# Reading a minibinder interface on a GHKL domain-containing protein

The target is a GHKL domain-containing protein from Oscillospiraceae.

Target sequence: MRRKSIWMSKKACWCHLPVLDAVFSAYFNQAQQQGIRLETKIASLNTLPVEESELAIVLANALENAIHANKDLPPEQKEIRCKMVGAPSVMVEISNPYTTPVTFNDQGLPVSSKEGHGFGVQSIAAFCKKHGAVCQFEAAEGRFCLKLML

Starting binder, the first parent: MSRARRIIRRTVRKAIIFRRYFPGITEPISARTLVKFITSPSIIGFGVSREELIELAREFLEEEEEDDEEDRLAREFAEALLRQ

Predicted starting complex, target first:
Amino acid sequence: MRRKSIWMSKKACWCHLPVLDAVFSAYFNQAQQQGIRLETKIASLNTLPVEESELAIVLANALENAIHANKDLPPEQKEIRCKMVGAPSVMVEISNPYTTPVTFNDQGLPVSSKEGHGFGVQSIAAFCKKHGAVCQFEAAEGRFCLKLML
Amino acid sequence: MSRARRIIRRTVRKAIIFRRYFPGITEPISARTLVKFITSPSIIGFGVSREELIELAREFLEEEEEDDEEDRLAREFAEALLRQ
């Protein structure tokens, strides 16, 4: 998927939904300032089956975790991939490399490493229970991945 | 439609979409694969507990079958779930 509109901007609008766009702008800008390579594909969305602000909090927590996971990596390995589509459902995939082994508890949630990584994971899980959304946290082949479907 | 049928069919539909999108699978997904996925400890969501899902599956299977593919797959899932 390509960005919806580009007219001359280095950091153009990511999303038509303004609260989500603000989240993407803030965290993608922060990632770039930390030398993190971005690979993004964000579809144009018109509506959400949840309050925009609630999804915005989930995305902010996920992106903050992804940025934090990169902090001690060599510069050439720092990366975040973020994909969002609106059909057949609203679906989000956010992934990053990781250095610290990830353990999952019996609730399917990653157990935080010693660096405070993983706060906000409980907030994502609560969001899923509240809205009937489905999510999966995976760690495989050197990448940590959050997959979310509303 | 009954609550049991509605919830079982919705759960199966969401699981199929999730599996096809994230791993990119285009082949039919078996009832056994759906049971493993939906009940996996790594999956958060669907809005019902495993215990409630089992009870709904029992209620659903006592109802008359409907002649559509979604209902048939949901029934296969419910049967497979109860064999666990």
């Amino acid at each position: 998927m390509r960005r919806k509109s580009i007219w001359m901007s280095k950091k153009a609008c990511w999303c038509h939904l303004p609260v989500l766009d603000a989240v993407f702008s803030a965290y993608f800008n922060q990632a770039q300032q930390q030398g993190i390579r971005l690979e993004t594909k964000i579809a144009s969305l018109n509506t959400l089956p949840v309050e925009e602000s609630e999804l915005a909090i989930v995305l902010a927590n996920a992106l903050e975790n992804a940025i934090h996971a990169n902090k001690d990596l060599p510069p050439e390995q720092k990366e975040i991939r973020c994909k969002m589509v609106g059909a057949p459902s609203v679906m989000v995939e956010i992934s990053n490399p990781y250095t610290t082994p990830v353990t999952f508890n019996d609730q399917g949630l990653p157990v935080s490493s010693k660096e405070g990584h993983g706060f906000g994971v409980q907030s994502i899980a609560a969001f899923c229970k509240k809205h009937g959304a489905v999510c999966q946290f995976e760690a495989a082949e050197g990448r940590f991945c959050l997959k979310l479907m509303l | 439609m009954s609550r049991a049928r509605r919830i079982i069919r919705r759960t199966v539909r969401k699981a199929i979409i999730f599996r096809r999108y994230f791993p990119g699978i285009t082949e039919p997904i078996s009832a056994r694969t759906l049971v493993k996925f939906i009940t996996s400890p790594s999956i958060i969501g669907f809005g019902v507990s495993r215990e409630e899902l089992i009870e709904l599956a029992r209620e659903f299977l006592e109802e008359e079958e409907e002649d559509d593919e979604e209902d048939r797959l949901a029934r296969e899932f419910a049967e497979a779930l109860l064999r666990q």

Every structure and every verdict below comes from computed predictions of the interface; no binding has been measured.

## Helix 1 and the binding loop

The first mutant carries two mutations, Y21->L and P41->N. Y21, on the binder's helix 1, lies against the target's K83, V85 and M91; P41, in the binder's loop, makes a backbone-to-backbone H-bond with the target's G108. Y21->L with P41->N — predicted call: worse. The parent stays. The model places neither new side chain reliably, so the contacts cannot divide the blame. One plausible factor is that leucine lacks the aromatic ring that tyrosine lays on this patch.

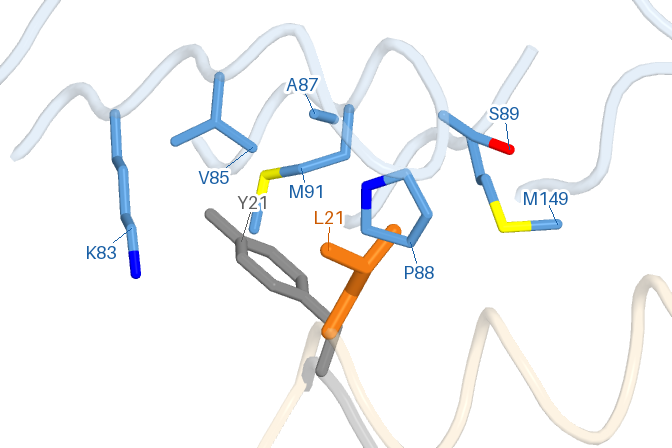
Close-up of Y21->L, with the old side chain in gray, the new one in orange and target residues including K83, V85 and M91 in blue. In every panel, a dashed line is a polar contact in that particular model; the description keeps to bonds found in a majority of the models.

The next mutation is S42->R, in the loop. S42 is a small residue that H-bonds to the target's Q136. It is S42->R that is being evaluated, and the resulting binder is predicted to be a tighter binder of the target than the running best. It becomes the parent. R42 gives up the Q136 bond, but lies against the target's F104 and H-bonds to the backbone of F137. Arginine's longer, polar side chain probably allows both.

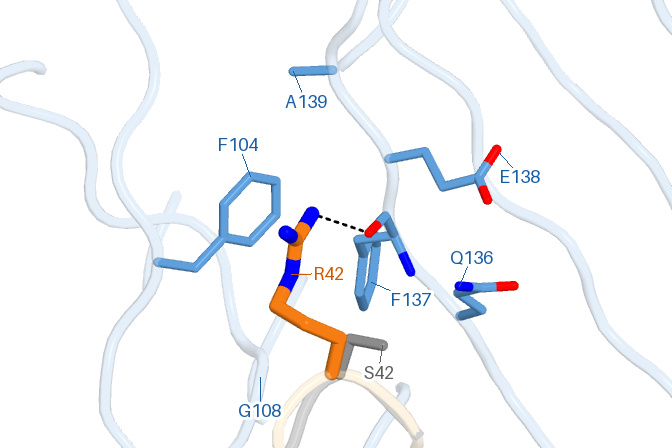
Close-up of S42->R, with the target's F104, Q136 and F137 among the residues drawn.

R10->M and I38->V come together, on helix 1 and helix 2. Neither R10 nor I38 has a steady contact with the target. Per the model, the pair probably does not alter affinity for the target, so the parent is kept. M10 and V38 make no steady contact either, which fits the flat result.

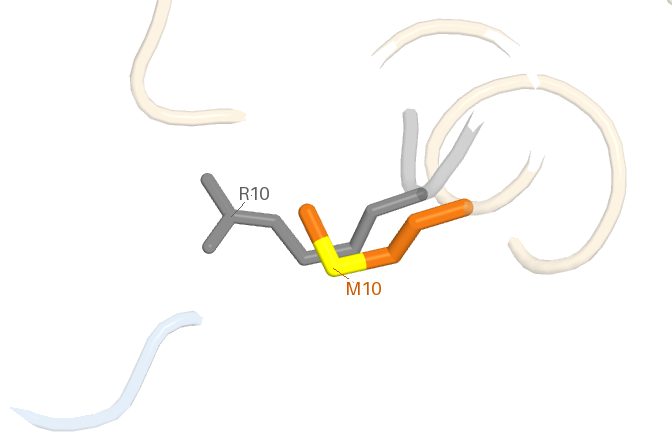
Close-up of R10->M, where no target residue is close enough to be drawn.

Next come F18->W and P23->G, both on helix 1. F18 sits against the target's V134, Q136, K147 and M149, while P23 has no steady contact. F18->W with P23->G — predicted call: better. This mutant is the new parent. W18 keeps all of F18's contacts and adds C135 and L148, and the backbone of F46, over in the loop, now H-bonds with that of the target's A133. Tryptophan's larger aromatic surface is a likely contributor, but P23->G was not tested separately.

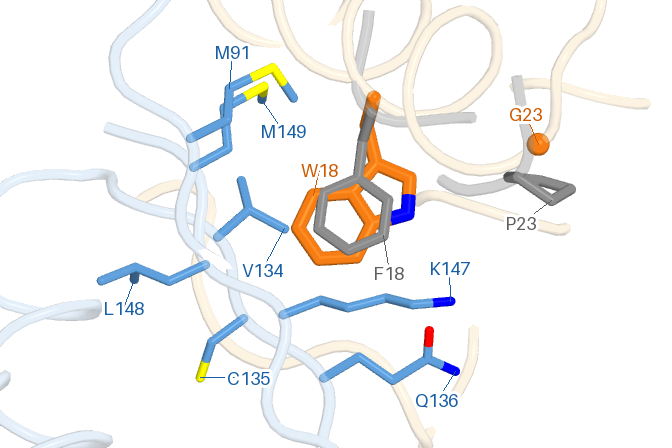
Close-up of F18->W and P23->G, with the target's V134, C135, Q136, K147, L148 and M149 among the residues drawn.

## Loop position 42 and its surroundings

R42->I returns to the loop. In the current parent, R42 still lies against the target's F104, though its bond to F137 is no longer seen. It is R42->I that is being evaluated, and the resulting binder is predicted to be a much looser binder of the target than the running best. The parent keeps its arginine. I42 only grazes the target's G108, C135 and Q136, and F46 loses its backbone bond with A133. Isoleucine is shorter and has no polar group, so it probably cannot replace what arginine does here.

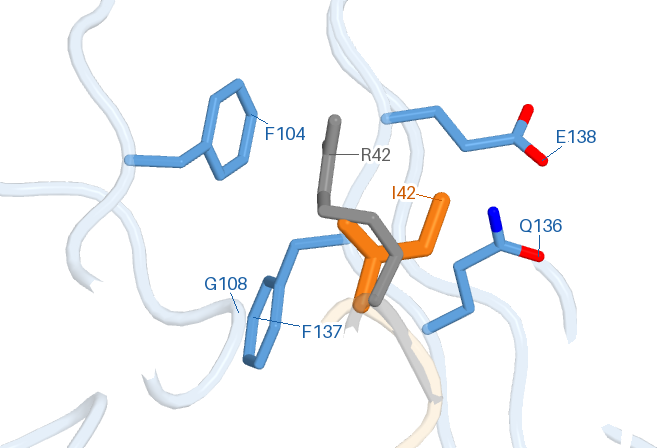
Close-up of R42->I, with the target's F104, G108, Q136 and F137 among the residues drawn.

V12->A trims a helix 1 side chain that has no steady contact with the target. Per the model, V12->A probably does not alter affinity for the target, and the parent is unchanged. A12 has no steady contact either, so removing a little bulk here seems to cost the interface nothing.

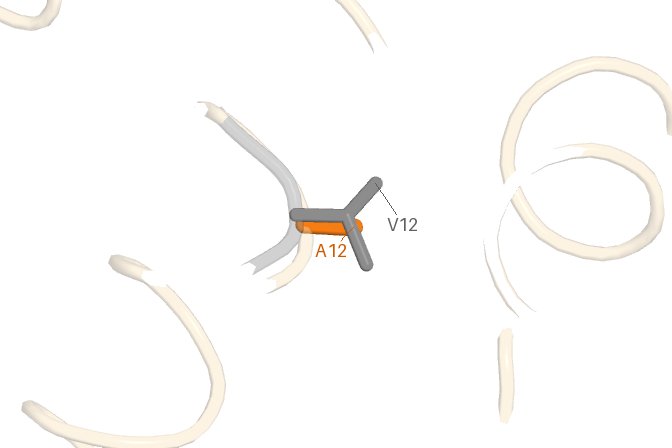
Close-up of V12->A, where no target residue is close enough to be drawn.

K14->H and R42->Y are made together. K14, on helix 1, H-bonds to the backbone of the target's G132 and rests on M149; R42 lies against F104. K14->H with R42->Y — predicted call: much worse. The parent stands. H14 keeps M149 but loses the bond to G132, and Y42 leaves F104 for slight contact with G108, C135 and Q136. Each change gives up a contact made by a long, positively charged side chain, which may explain the drop, though the pair cannot say which loss matters more.

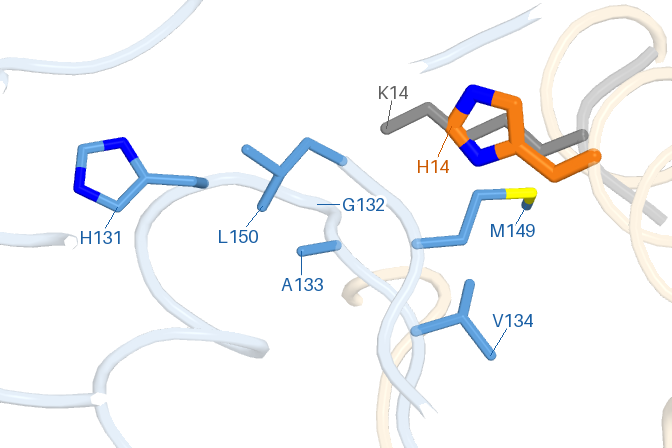
Close-up of K14->H, with the target's G132 and M149 among the residues drawn.

## Helix 3 and the middle of the loop

F60->L is on helix 3, where F60 has no steady contact with the target. It is F60->L that is being evaluated, and the resulting binder is predicted to be a far looser binder of the target than the running best. The parent keeps F60. The new side chain has no reliable position in the model, and the contacts do not explain so large a drop. F60 may matter to the binder's own fold, but that is only a guess.

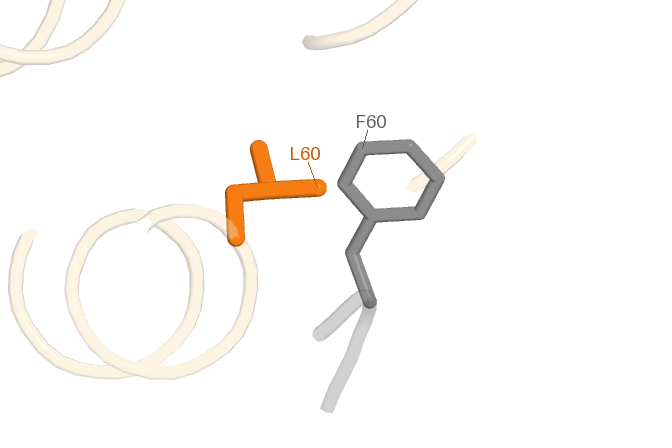
Close-up of F60->L, laid onto the earlier design's pose, where no target residue is close enough to be drawn.

I43->L swaps one greasy loop residue for another. I43 sits against the target's Q136. Per the model, I43->L probably does not alter affinity for the target, and the parent carries on with isoleucine. L43 keeps Q136 and adds V134, while F46 loses its backbone bond with A133. The similar size and greasiness of the two side chains probably account for the even result.

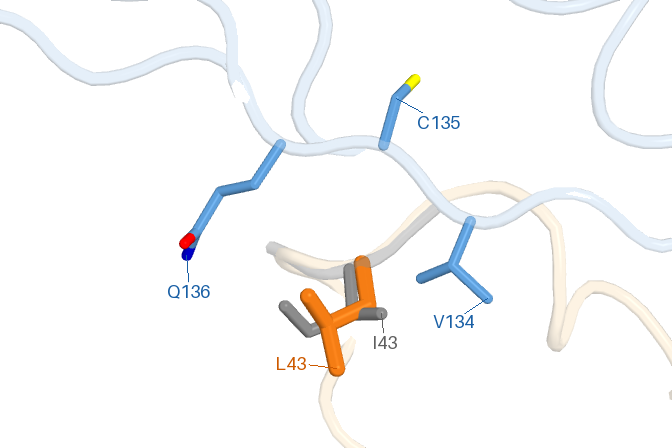
Close-up of I43->L, with the target's V134, C135 and Q136 drawn.

K14->R and I44->M form the next mutant. K14 makes its bond to G132 and rests on M149. I44, in the loop, sits among the target's G108, L109, A125, C135 and F137, and its backbone H-bonds with that of C135. K14->R with I44->M — predicted call: much worse. The parent remains. R14 keeps both of K14's contacts. M44 keeps the backbone bond but loses G108 and F137 and picks up C128; the whole pose shifts, and F46 loses its bond with A133. Methionine's longer, more flexible chain may fit this pocket less well, but the pair leaves the cause open.

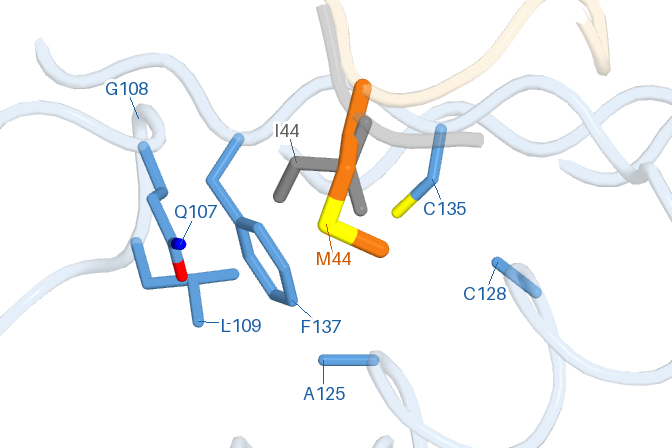
Close-up of I44->M, with the target's G108, L109, A125, C128, C135 and F137 among the residues drawn.

## The F22 side of helix 1 and the I44 pocket

F22->K is paired with I44->M. F22, on helix 1, lies against the target's M91, E93 and K147, and I44 fills the pocket just described. It is this pair that is being evaluated, and the resulting binder is predicted to be a far looser binder of the target than the running best. The parent holds. Neither new side chain is placed with confidence. Putting a lysine near the target's K147 may add charge repulsion, though the two mutations cannot be separated here.

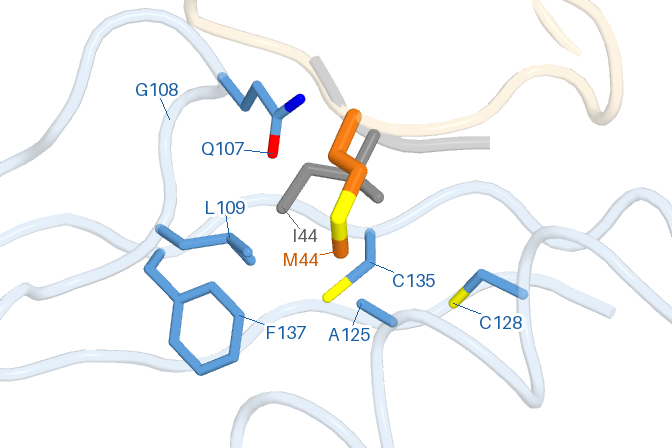
Close-up of I44->M, with the target's G108, L109, A125, C135 and F137 among the residues drawn.

I17->L and F22->Q both fall on helix 1. I17 rests on the target's P88, M91 and M149; F22 touches M91, E93 and K147. Per the model, the two together probably lower affinity for the target by a wide margin, and the parent is retained. L17 keeps only P88 and Q22 only K147, so contact with M91 is gone from both positions. Glutamine's lack of an aromatic ring is one likely cost, but the share of each mutation is unknown.

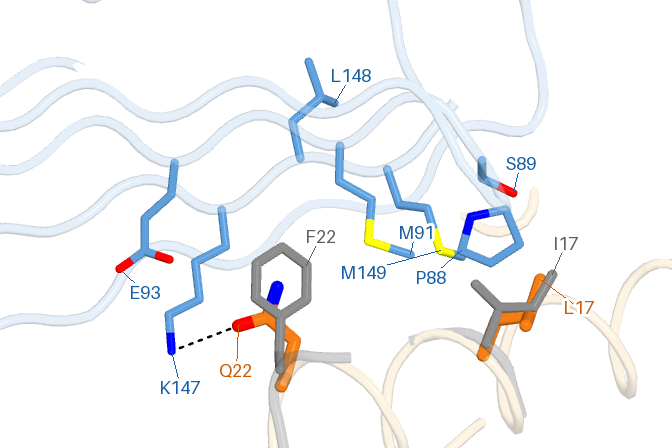
Close-up of I17->L and F22->Q, with the target's P88, M91, E93, K147 and M149 among the residues drawn.

I44->M now appears alone, against the same I44 contacts and backbone bond. I44->M — predicted call: worse. The parent keeps isoleucine. M44 retains L109, A125, C135, F137 and the backbone bond, and loses only G108. The more compact isoleucine probably suits this pocket better, and methionine is likely to have contributed to the two earlier losses that included it.

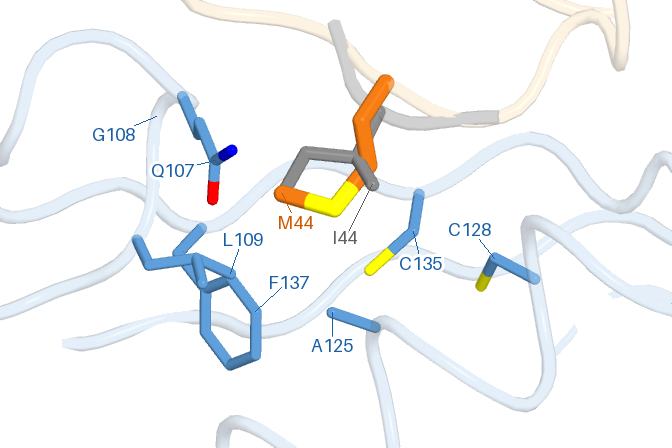
Close-up of I44->M, with the target's G108, L109, A125, C135 and F137 among the residues drawn.

## K14 and the far end of the loop

K14->F replaces the lysine that bonds to the backbone of G132 and rests on M149. It is K14->F that is being evaluated, and the resulting binder is predicted to be a looser binder of the target than the running best. The parent keeps K14. F14 still rests on M149 but cannot make a side-chain H-bond. The binder's R10 takes up a bond to the backbone of G132, and F22 loses M91. The loss of lysine's own polar contact is the likeliest reason, and R10 apparently does not make up for it.

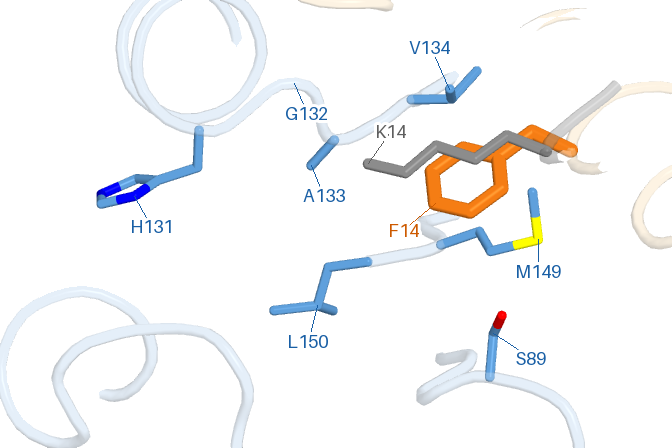
Close-up of K14->F, with the target's G132 and M149 among the residues drawn.

P41->N and F46->Q change two loop positions. In this parent P41 touches the target's D106, Q107 and G108 only lightly, while F46 rests on V134 and makes its backbone bond with A133. Per the model, the pair probably lowers affinity for the target, and by a large amount. The parent stays. N41 makes the same light contacts as P41. Q46 keeps the backbone bond but loses V134, and a polar side chain is probably a poor match for that valine. Still, P41->N was not tested alone.

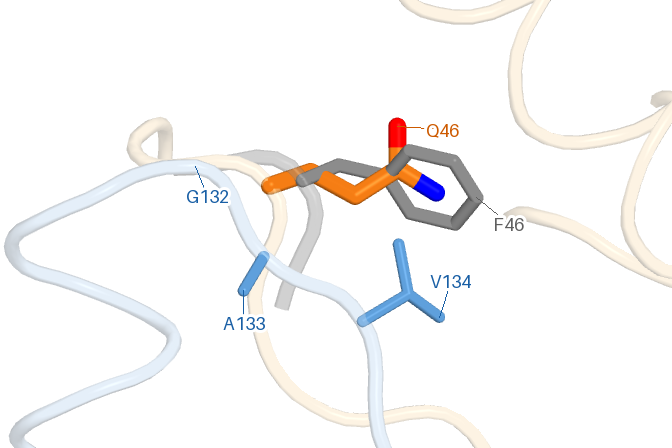
Close-up of F46->Q, with the target's G132, A133 and V134 drawn.

## Where helix 1 and the loop meet the strands

F22->Y is combined with I54->R. F22 lies against M91, E93 and K147; I54, on helix 3, has no steady contact with the target. F22->Y with I54->R — predicted call: better. This mutant becomes the parent. Y22 keeps all three contacts and adds H-bonds to the backbone of the target's V92 and L148, while R54 still touches nothing steadily. Tyrosine keeps the aromatic ring and adds a hydroxyl, which probably helps, though any effect of I54->R is not isolated.

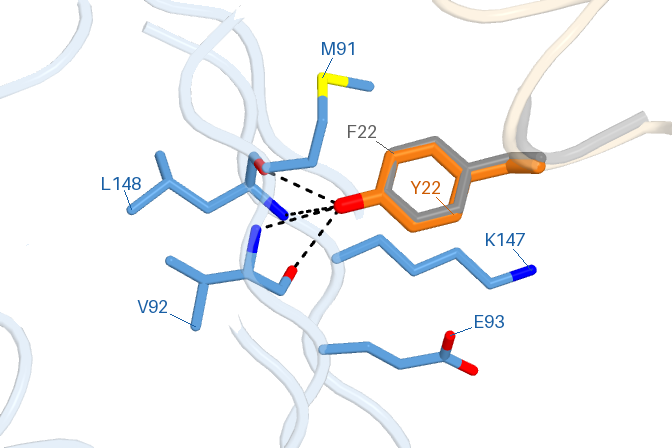
Close-up of F22->Y, with the target's M91, V92, E93, K147 and L148 drawn.

R42->Y and I44->L alter the loop together. R42 lies against F104, and I44 sits in its pocket with its backbone bonded to C135. It is this pair that is being evaluated, and the resulting binder is predicted to be a looser binder of the target than the running best. The parent is kept. Y42 loses F104 and only brushes C135 and Q136; L44 keeps the backbone bond, L109, C135 and F137, but loses G108 and A125. Both positions give up contacts, so the loss probably reflects poorer fit, with no way to assign it to one of them.

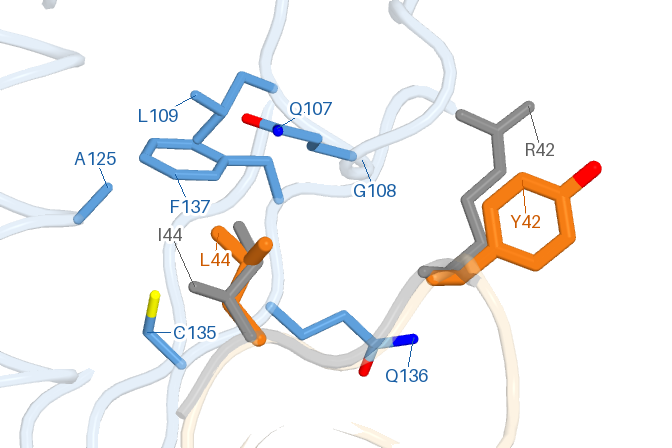
Close-up of R42->Y and I44->L, with the target's G108, L109, A125, C135, Q136 and F137 among the residues drawn.

## The assembled interface

The best design is therefore the parent with R42, W18, G23, Y22 and R54, predicted to bind far better than the starting binder.

Best design: MSRARRIIRRTVRKAIIWRRYYGGITEPISARTLVKFITSPRIIGFGVSREELRELAREFLEEEEEDDEEDRLAREFAEALLRQ

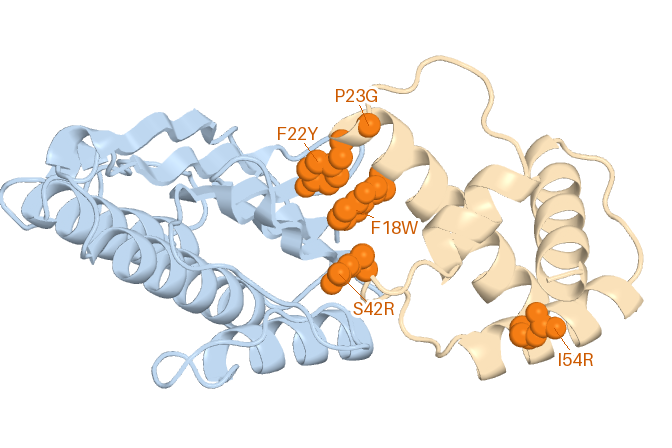
The whole complex, with the target in pale blue, the binder in pale orange and the side chains that differ from the start as orange spheres.

## What this target wants from a binder

The predictions favor a helix and a loop that share the work. On helix 1, the surface around V134, K147 and M149 favors a broad aromatic at 18, with tryptophan ahead of phenylalanine, although P23->G came with it. Position 22 seems to want an aromatic that can also H-bond; tyrosine did best, while lysine and glutamine appeared only in losing pairs. Position 14 favors a long, positively charged side chain that reaches the backbone of G132. Phenylalanine alone is predicted to be worse, and arginine keeps the contacts but was never tested alone. I17 and Y21 are best left as they are, on thinner evidence.

In the loop, arginine at 42 is the clearest preference: serine and isoleucine each compare poorly with it, and tyrosine fares badly in both pairs that contain it. Position 44 favors isoleucine; methionine alone is worse, and leucine is doubtful. Position 43 accepts isoleucine or leucine. Phenylalanine at 46 is worth keeping against V134, and proline at 41 is the cautious choice, since asparagine was tried only in company.

Avoid giving up greasy or aromatic contacts for polar ones without a new bond in return. Avoid, too, treating residues away from the target as free to change: V12->A is harmless in the model, but F60->L is very costly.